The binder covers a patch of a bacterial isochorismatase family protein where short helical stretches meet several loops, presenting a mix of aromatic, aliphatic and charged side chains. Every structure and every verdict on binding here comes from computation, with no experimental measurement behind it.

Target sequence: MLVKENAALLLIDMQGKLAQSMFEPDMVLENCAKLIQAAKLFEMPILILEQYPKGLGPTAPALRELLGDQPAIEKVFFSACDSEEFQQQLRDAGRRQLLVAGIEAHVCVYQTVRDLLKQPYEVHVASDAVSSRTEWNRNIALERMREMGAVITSTEMALFEMMRAAKGDLFKPFAQIVK

Starting binder, a 76-residue minibinder: SERRRVAERLIREARREVSGLSAPERYLVDLFVAAAVVAVDDRDSSRAELEERAGAFESARAREVLLEKLDVIFAR

Structure prediction before any mutation:
């Protein structure tokens, strides 16, 4: 079960026009926005990845607005785990639970999750916040990651799991995020 | 003979496949094209801007393929 004090959000390659070319792009973008807002509310670290941004462009503007000034980790590897900068930020975050969102589900997401599961991390994949250019590749990637030991979840499942109660100072702002 | 012609064609196709893009390069090219189609359809990028971005690719073959794809995209 996700615990907001032990979790970090990984936002993988949600780059502008590329993100808009995915299967169900509006749903994925909206859910990524909810995850970012909730992570900030819960004071969860967010790690931001960009695949070859010189060629593929920066993270989508709507998400950049929510992320603020925090820079993305640029990579040329498909797995984020092959980036020394990513590994260092992951260690500095000091969190054992990783909530994963982004694209493409069957390449960068899949390979990152595979590699994270070889390390002492509990990996959760928000199934409605990942996608691929085809529905087929999104679906088989989710099946494969579940088989490998990732916890397949959804944006609402993950967020309510961390919120736990409809009470306290965080609940009103939380309710605005998930509405 | 016809058998010779077919064999020669298959050899050329195999050589082009071998001398073309690596699988990782082809993947990045495909992602670039997917993003470019959206950018052009939204009227958010000029040809010159996309050519400059394509120039970031290290492989000369990848840059050549991207320019060919841009020709197709902008001819629509």
């Amino acid at each position: 079960m996700l615990v907001k004090e032990n979790a970090a959000l990984l936002l993988i390659d949600m780059q502008g026009k590329l993100a808009q070319s995915m299967f169900e792009p509006d749903m994925v973008l909206e859910n990524c926005a909810k995850l970012i807002q909730a992570a900030k509310l819960f004071e969860m670290p967010i790690l931001i990845l960009e695949q070859y941004p010189k060629g593929l462009g920066p993270t989508a503007p709507a998400l950049r607005e929510l992320l603020g000034d925090q820079p993305a980790i640029e990579k040329v590897f498909f797995s984020a785990c092959d980036s020394e900068e990513f590994q260092q930020q992951l260690r500095d975050a000091g969190r054992r639970q990783l909530l994963v969102a982004g694209i493409e589900a069957h390449v960068c997401v899949y390979q990152t999750v595979r590699d994270l599961l070889k390390q002492p991390y509990e990996v959760h994949v928000a199934s409605d916040a990942v996608s691929s250019r085809t529905e087929w590749n999104r679906n088989i990637a989710l099946e494969r990651m579940r088989e490998m030991g990732a916890v397949i979840t959804s944006t609402e499942m993950a967020l309510f799991e961390m919120m736990r109660a409809a009470k306290g100072d965080l609940f009103k702002p939380f309710a605005q995020i998930v509405k | 003979s016809e058998r010779r012609r077919v064999a020669e064609r298959l050899i050329r196709e195999a050589r082009r496949e071998v001398s073309g893009l690596s699988a990782p390069e082809r993947y990045l090219v495909d992602l670039f094209v997917a993003a470019a189609v959206v950018a052009v359809d939204d009227r958010d990028s000029s040809r010159a801007e996309l050519e400059e971005r394509a120039g970031a690719f290290e492989s000369a073959r990848a840059r050549e393929v991207l320019l060919e794809k841009l020709d197709v995209i902008f001819a629509r």

The binder's second helix makes most of the contacts, running from the target's F78 past L18 and L56 to K17. Each round mutates the parent sequence, meaning the best design so far, and is judged against it.

Q: The binder's Y27 rests against the target's F78, E104 and V107, and hydrogen-bonds to E104. What does Y27K do?

A: It is predicted to bind worse, and the parent sequence stays. The lysine still reaches F78 and forms a salt bridge with E104, but the V107 contact disappears, and the target's R133 trades the binder's L31 for A34. A new charge pair apparently cannot replace the broad surface of an aromatic ring.

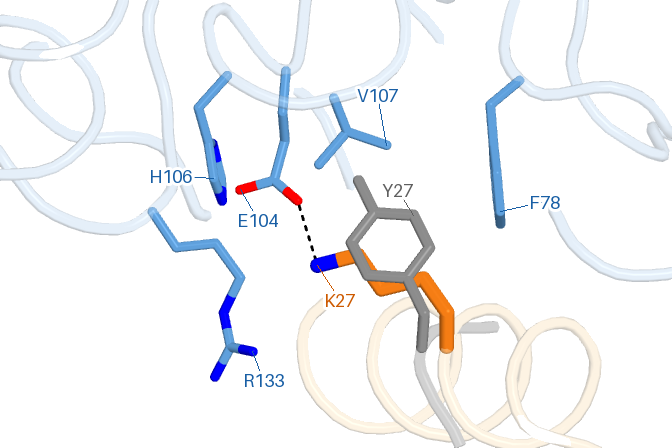
Y27K near the target's F78, E104 and V107, with the old side chain in gray, the new one in orange and target residues in blue. Throughout, dashed lines are the polar contacts of just the one model drawn; only those that persist from model to model count as bonds in the text.

Q: The binder's D30 only grazes the target's R133. How does D30E fare?

A: It scores above the parent sequence and is carried forward. E30 forms a salt bridge with R133, and the binder's R4 gains a hydrogen bond to that residue's backbone. Glutamate is one methylene longer than aspartate, which probably brings the same charge within reach.

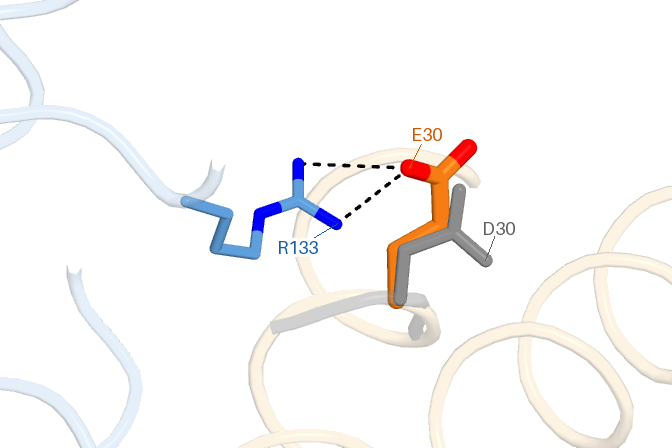
D30E beside the target's R133.

Q: With E30 now paired to the target's R133, what follows from E30L?

A: This mutation is predicted to destabilize the complex and is dropped. Leucine makes no lasting contact with the target, and the binder's R15 now sits near R133, positive against positive. The acid may both attract R133 and offset the binder's own nearby charge.

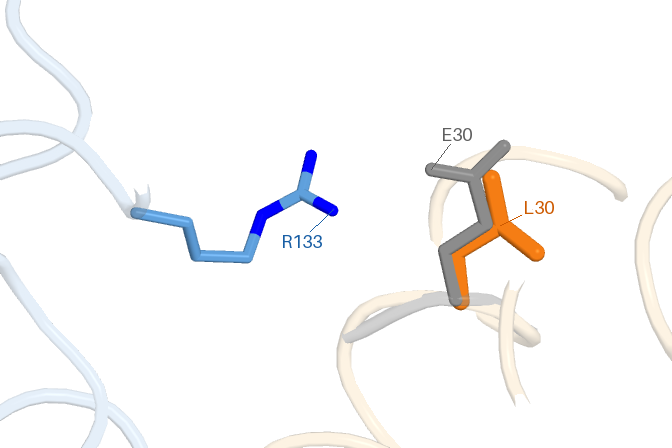
E30L beside the target's R133.

Q: The binder's E30 pairs with the target's R133, V38 lies against K17, Q20 and S21, and D42 pairs with K17. What about E30S+V38G+D42N?

A: The variant scores far below the parent sequence. S30 and N42 merely brush R133 and Q20, respectively, and G38 has no steady partner. The binder's A35 also loses its contact with L18, and D44 no longer nestles against K17. Lost charge pairing, lost bulk and glycine's poor fit to a helix could all contribute, and this round cannot separate them.

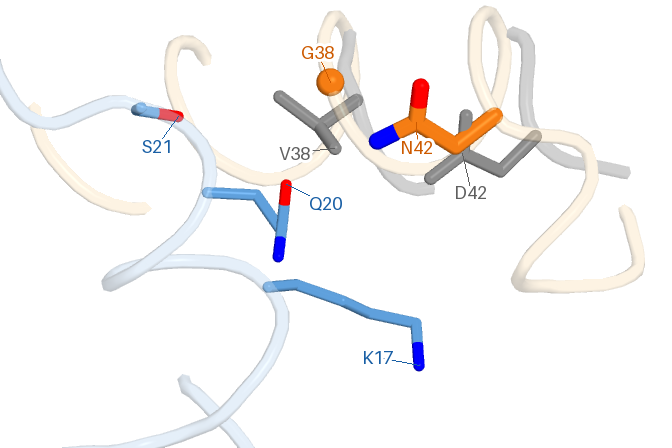
V38G and D42N with the target's K17, Q20 and S21.

Q: The binder's A39 touches the target's K17, while its S45 and G55 have no regular contact with the target. How does A39S+S45G+G55S compare?

A: It scores about level with the parent sequence, which is retained. S39 only skims K17, and positions 45 and 55 remain out of contact. The binder's V38 and D44 lose their packing with K17, while R53 picks up the target's G57. These shifts may be minor, or they may cancel.

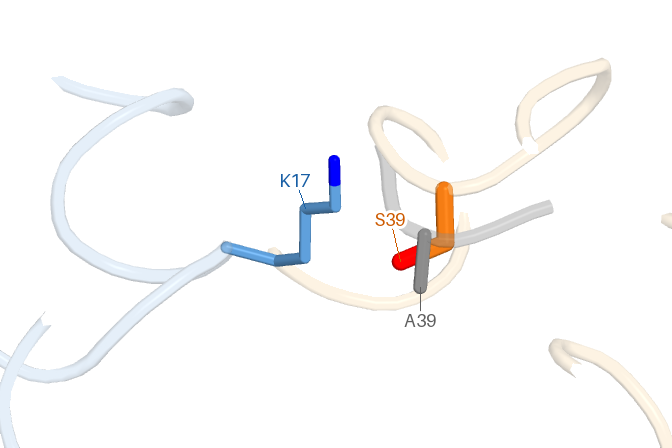
A39S beside the target's K17.

Q: In the binder, E30 bridges to the target's R133, D44 both leans on K17 and pairs with its charge, and F57 meets Y52. What happens with E30Q+D44E+F57I?

A: The combination underperforms in silico and is set aside. E44 and I57 keep their predecessors' contacts, Q30 holds R133 by a hydrogen bond, and the binder's L28 shifts from Q51 to L56. Losing the charge at position 30 is a plausible cause, though the other mutations may share in it.

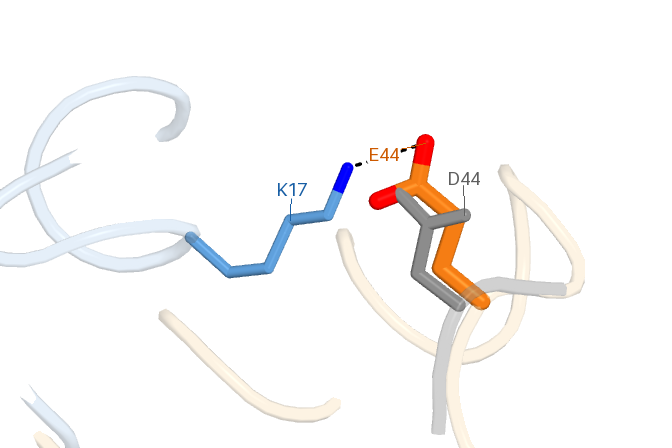
D44E beside the target's K17.

Q: The binder's A56 sits against the target's K54 and makes a backbone hydrogen bond to Y52, while E30 engages R133 and A39 touches K17. What does E30L+A39S+A56G bring?

A: It is predicted to bind far worse than the parent sequence. L30, S39 and G56 are left with only glancing contacts to R133, K17 and Y52, respectively. The binder's R15 again approaches R133, and D44 loses its hold on K17, salt bridge included. E30L alone already scores lower, and the larger drop suggests an added cost from the other mutations, perhaps because glycine loosens the third helix.

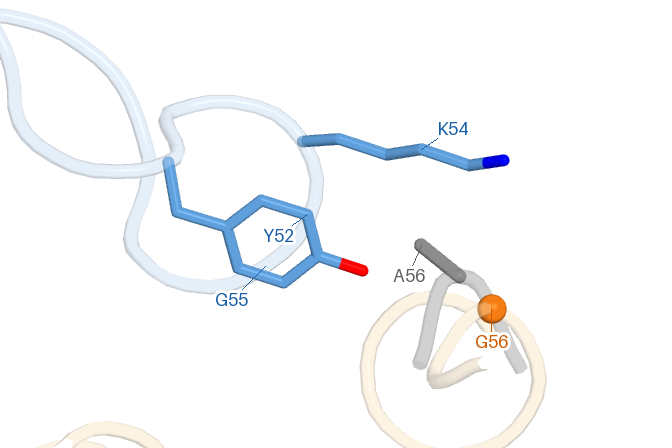
A56G with the target's Y52, K54 and G55.

Q: The binder's A34 lightly touches the target's S21 and R133, A35 fits against K17 and L18, and D44 pairs with K17. What is the result of A34I+A35N+D44V?

A: It scores far below the parent sequence and is discarded. The modelling finds no reliable placement for this binder, so its new contacts are unknown. Larger side chains may crowd the spots the alanines occupied, and valine cannot pair with a lysine's charge, but these explanations remain guesses.

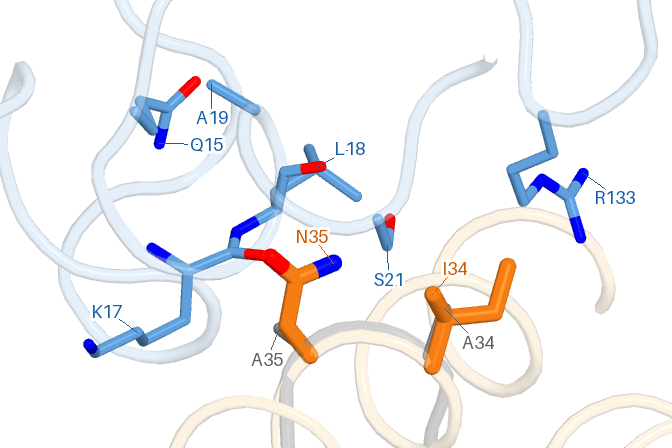
A35N and A34I, laid onto the earlier design's pose, near the target's K17, L18, S21 and R133.

Q: The binder's loop residue D44 lies along the target's K17 and forms a salt bridge with it. What does D44Q do alone?

A: It is expected to reduce affinity, so D44 stays. Glutamine still lies against K17, but offers a hydrogen bond in place of the salt bridge. With contact preserved, the missing negative charge is the likely cost.

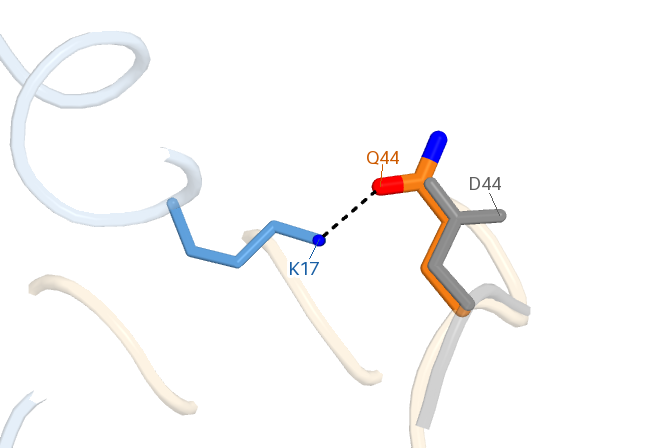
D44Q beside the target's K17.

Q: At that same aspartate, still paired with the target's K17, how does D44H fare?

A: It underperforms the parent sequence in silico. Histidine touches K17 and hydrogen-bonds to it, much as glutamine does. Two differently shaped replacements giving the same outcome suggest that this lysine prefers an acidic partner.

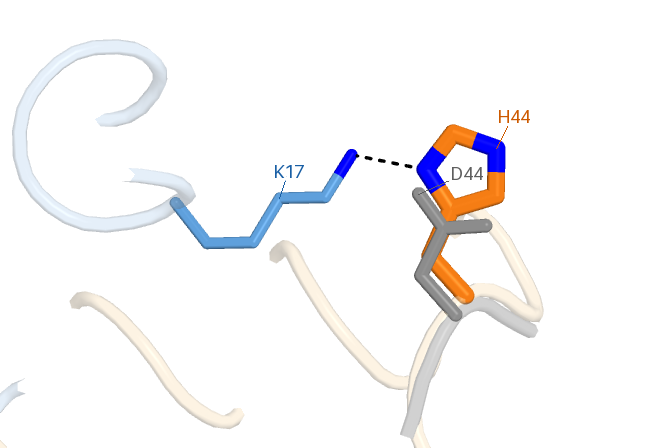
D44H beside the target's K17.

Q: The binder's P24 contacts the target's F78, whereas R3 and S45 have no steady target partners. What comes of R3S+P24W+S45Q?

A: The set is predicted to stabilize the complex, and all three mutations enter the parent sequence. W24 spreads across Y52, V76 and F78, S3 stays clear of the target, and Q45 brushes K17. The binder's F57 gives up its packing with Y52. The large indole ring covering a hydrophobic patch is an appealing explanation, although P24W is not tested alone.

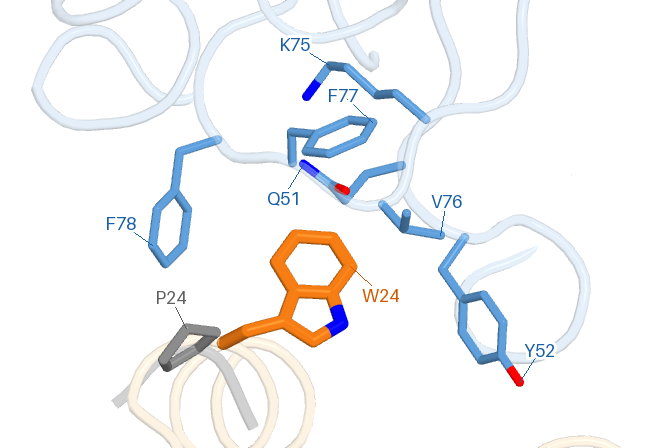
P24W among the target's Y52, V76, F77 and F78.

Q: The binder's A34 is just within reach of the target's S21 and R133, while V33 and E68 make no consistent contact. How does V33I+A34S+E68R do?

A: It outperforms the parent sequence in silico, and all three mutations are kept. S34 hydrogen-bonds to S21, I33 and R68 remain off the interface, and the binder's V38 loses its contact with Q20. Serine adds a polar group with little bulk, which may suit this spot, but indirect effects of the other two cannot be excluded.

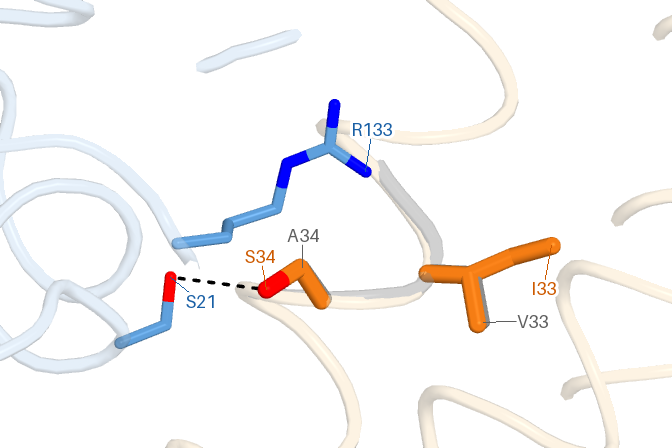
A34S and V33I with the target's S21 and R133.

Q: The binder's A23 grazes the target's F78, E30 pairs with R133, and S34 hydrogen-bonds to S21. What about A23V+E30W+S34Q?

A: The variant is expected to reduce affinity sharply and is not kept. V23 now rests on F78, and Q34 reaches L18, S21 and R133, with a hydrogen bond to the backbone of S21. However, W30 hardly meets R133, and the binder's W24 loses a hydrogen bond to Q51. The added contacts apparently fail to offset the lost salt bridge, or the extra bulk itself may disturb the fit.

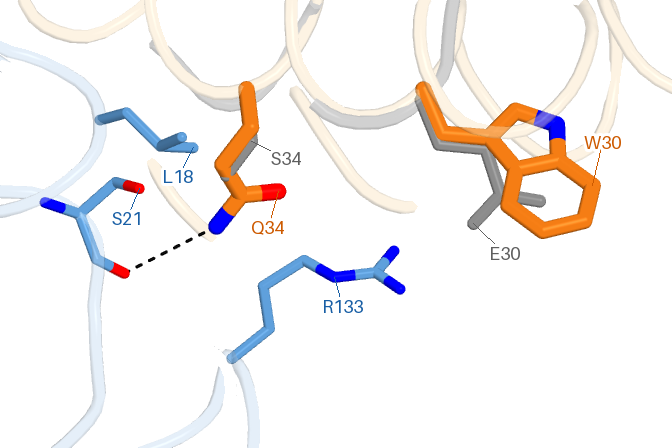
S34Q and E30W with the target's L18, S21 and R133.

Q: The binder's L31 sits among the target's L18, L56 and R133, E30 pairs with R133, and Q45 skims K17. What does E30I+L31I+Q45R do?

A: It is predicted to bind much worse, leaving the parent sequence in place. I31 keeps the same neighbors and the binder's F32 gains L56, but I30 scarcely reaches R133 and R45 has no stable contact. The missing acid fits the earlier results at position 30. Two beta-branched residues side by side may also strain the helix.

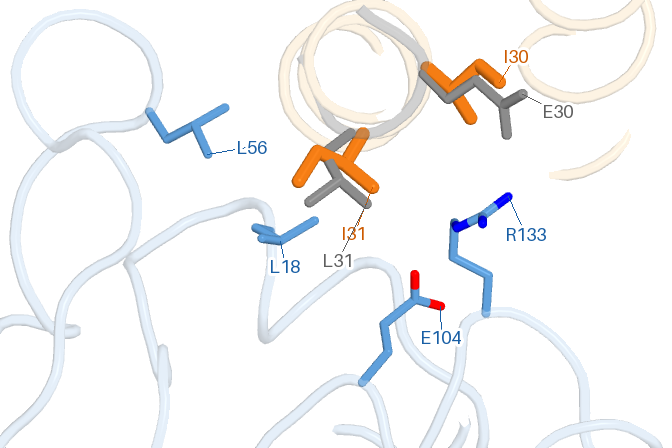
L31I and E30I with the target's L18, L56 and R133.

Q: The binder's D42 forms a salt bridge with the target's K17. What is the effect of D42N by itself?

A: It scores below the parent sequence and is dropped. Asparagine is nearly the size of aspartate, yet it keeps no steady contact with the target. That points to charge as what holds this position to K17, even with D44 nearby.

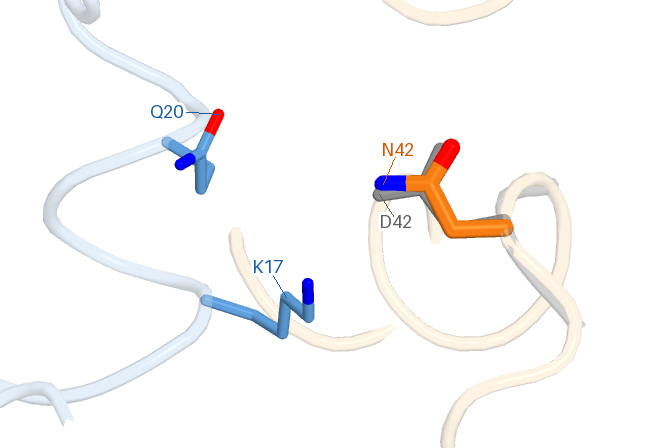
D42N with the target's K17 and Q20.

The best design overall carries R3S+P24W+D30E+V33I+A34S+S45Q+E68R. It scores far above the starting binder, and its interface is predicted with confidence.

Final sequence: SESRRVAERLIREARREVSGLSAWERYLVELFISAAVVAVDDRDQSRAELEERAGAFESARAREVLLRKLDVIFAR

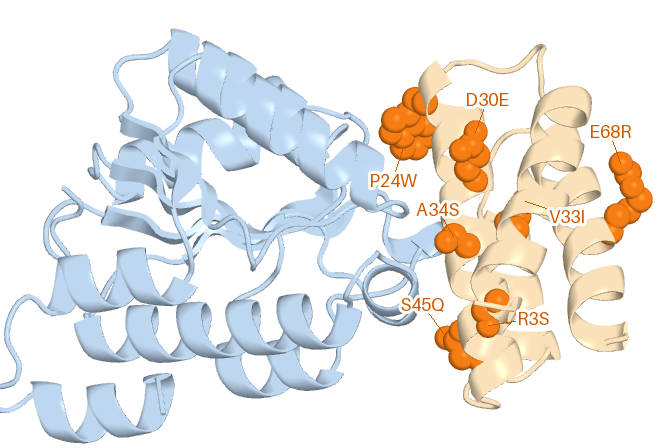
The whole final complex, with the target in pale blue, the binder in pale orange and the side chains that differ from the start as orange spheres.

For this target, the predictions favor acidic partners for its positive residues: glutamate at binder position 30 for R133, and aspartates at 42 and 44 for K17. They also favor tyrosine at 27 against the target's F78, E104 and V107. With less certainty, since they arrive alongside other mutations, they favor tryptophan at 24 across Y52, V76, F77 and F78, and serine at 34 facing S21.

The best design also keeps L31 against the target's L18 and L56, the compact A35 and V38 along the stretch from K17 to S21, and A56 beside Y52 and K54, though none is varied alone. The predictions argue against neutral replacements for the three acids, the shorter aspartate at 30, and lysine at 27. More tentatively, they discourage glycine at 38 or 56 and larger side chains at 34 and 35.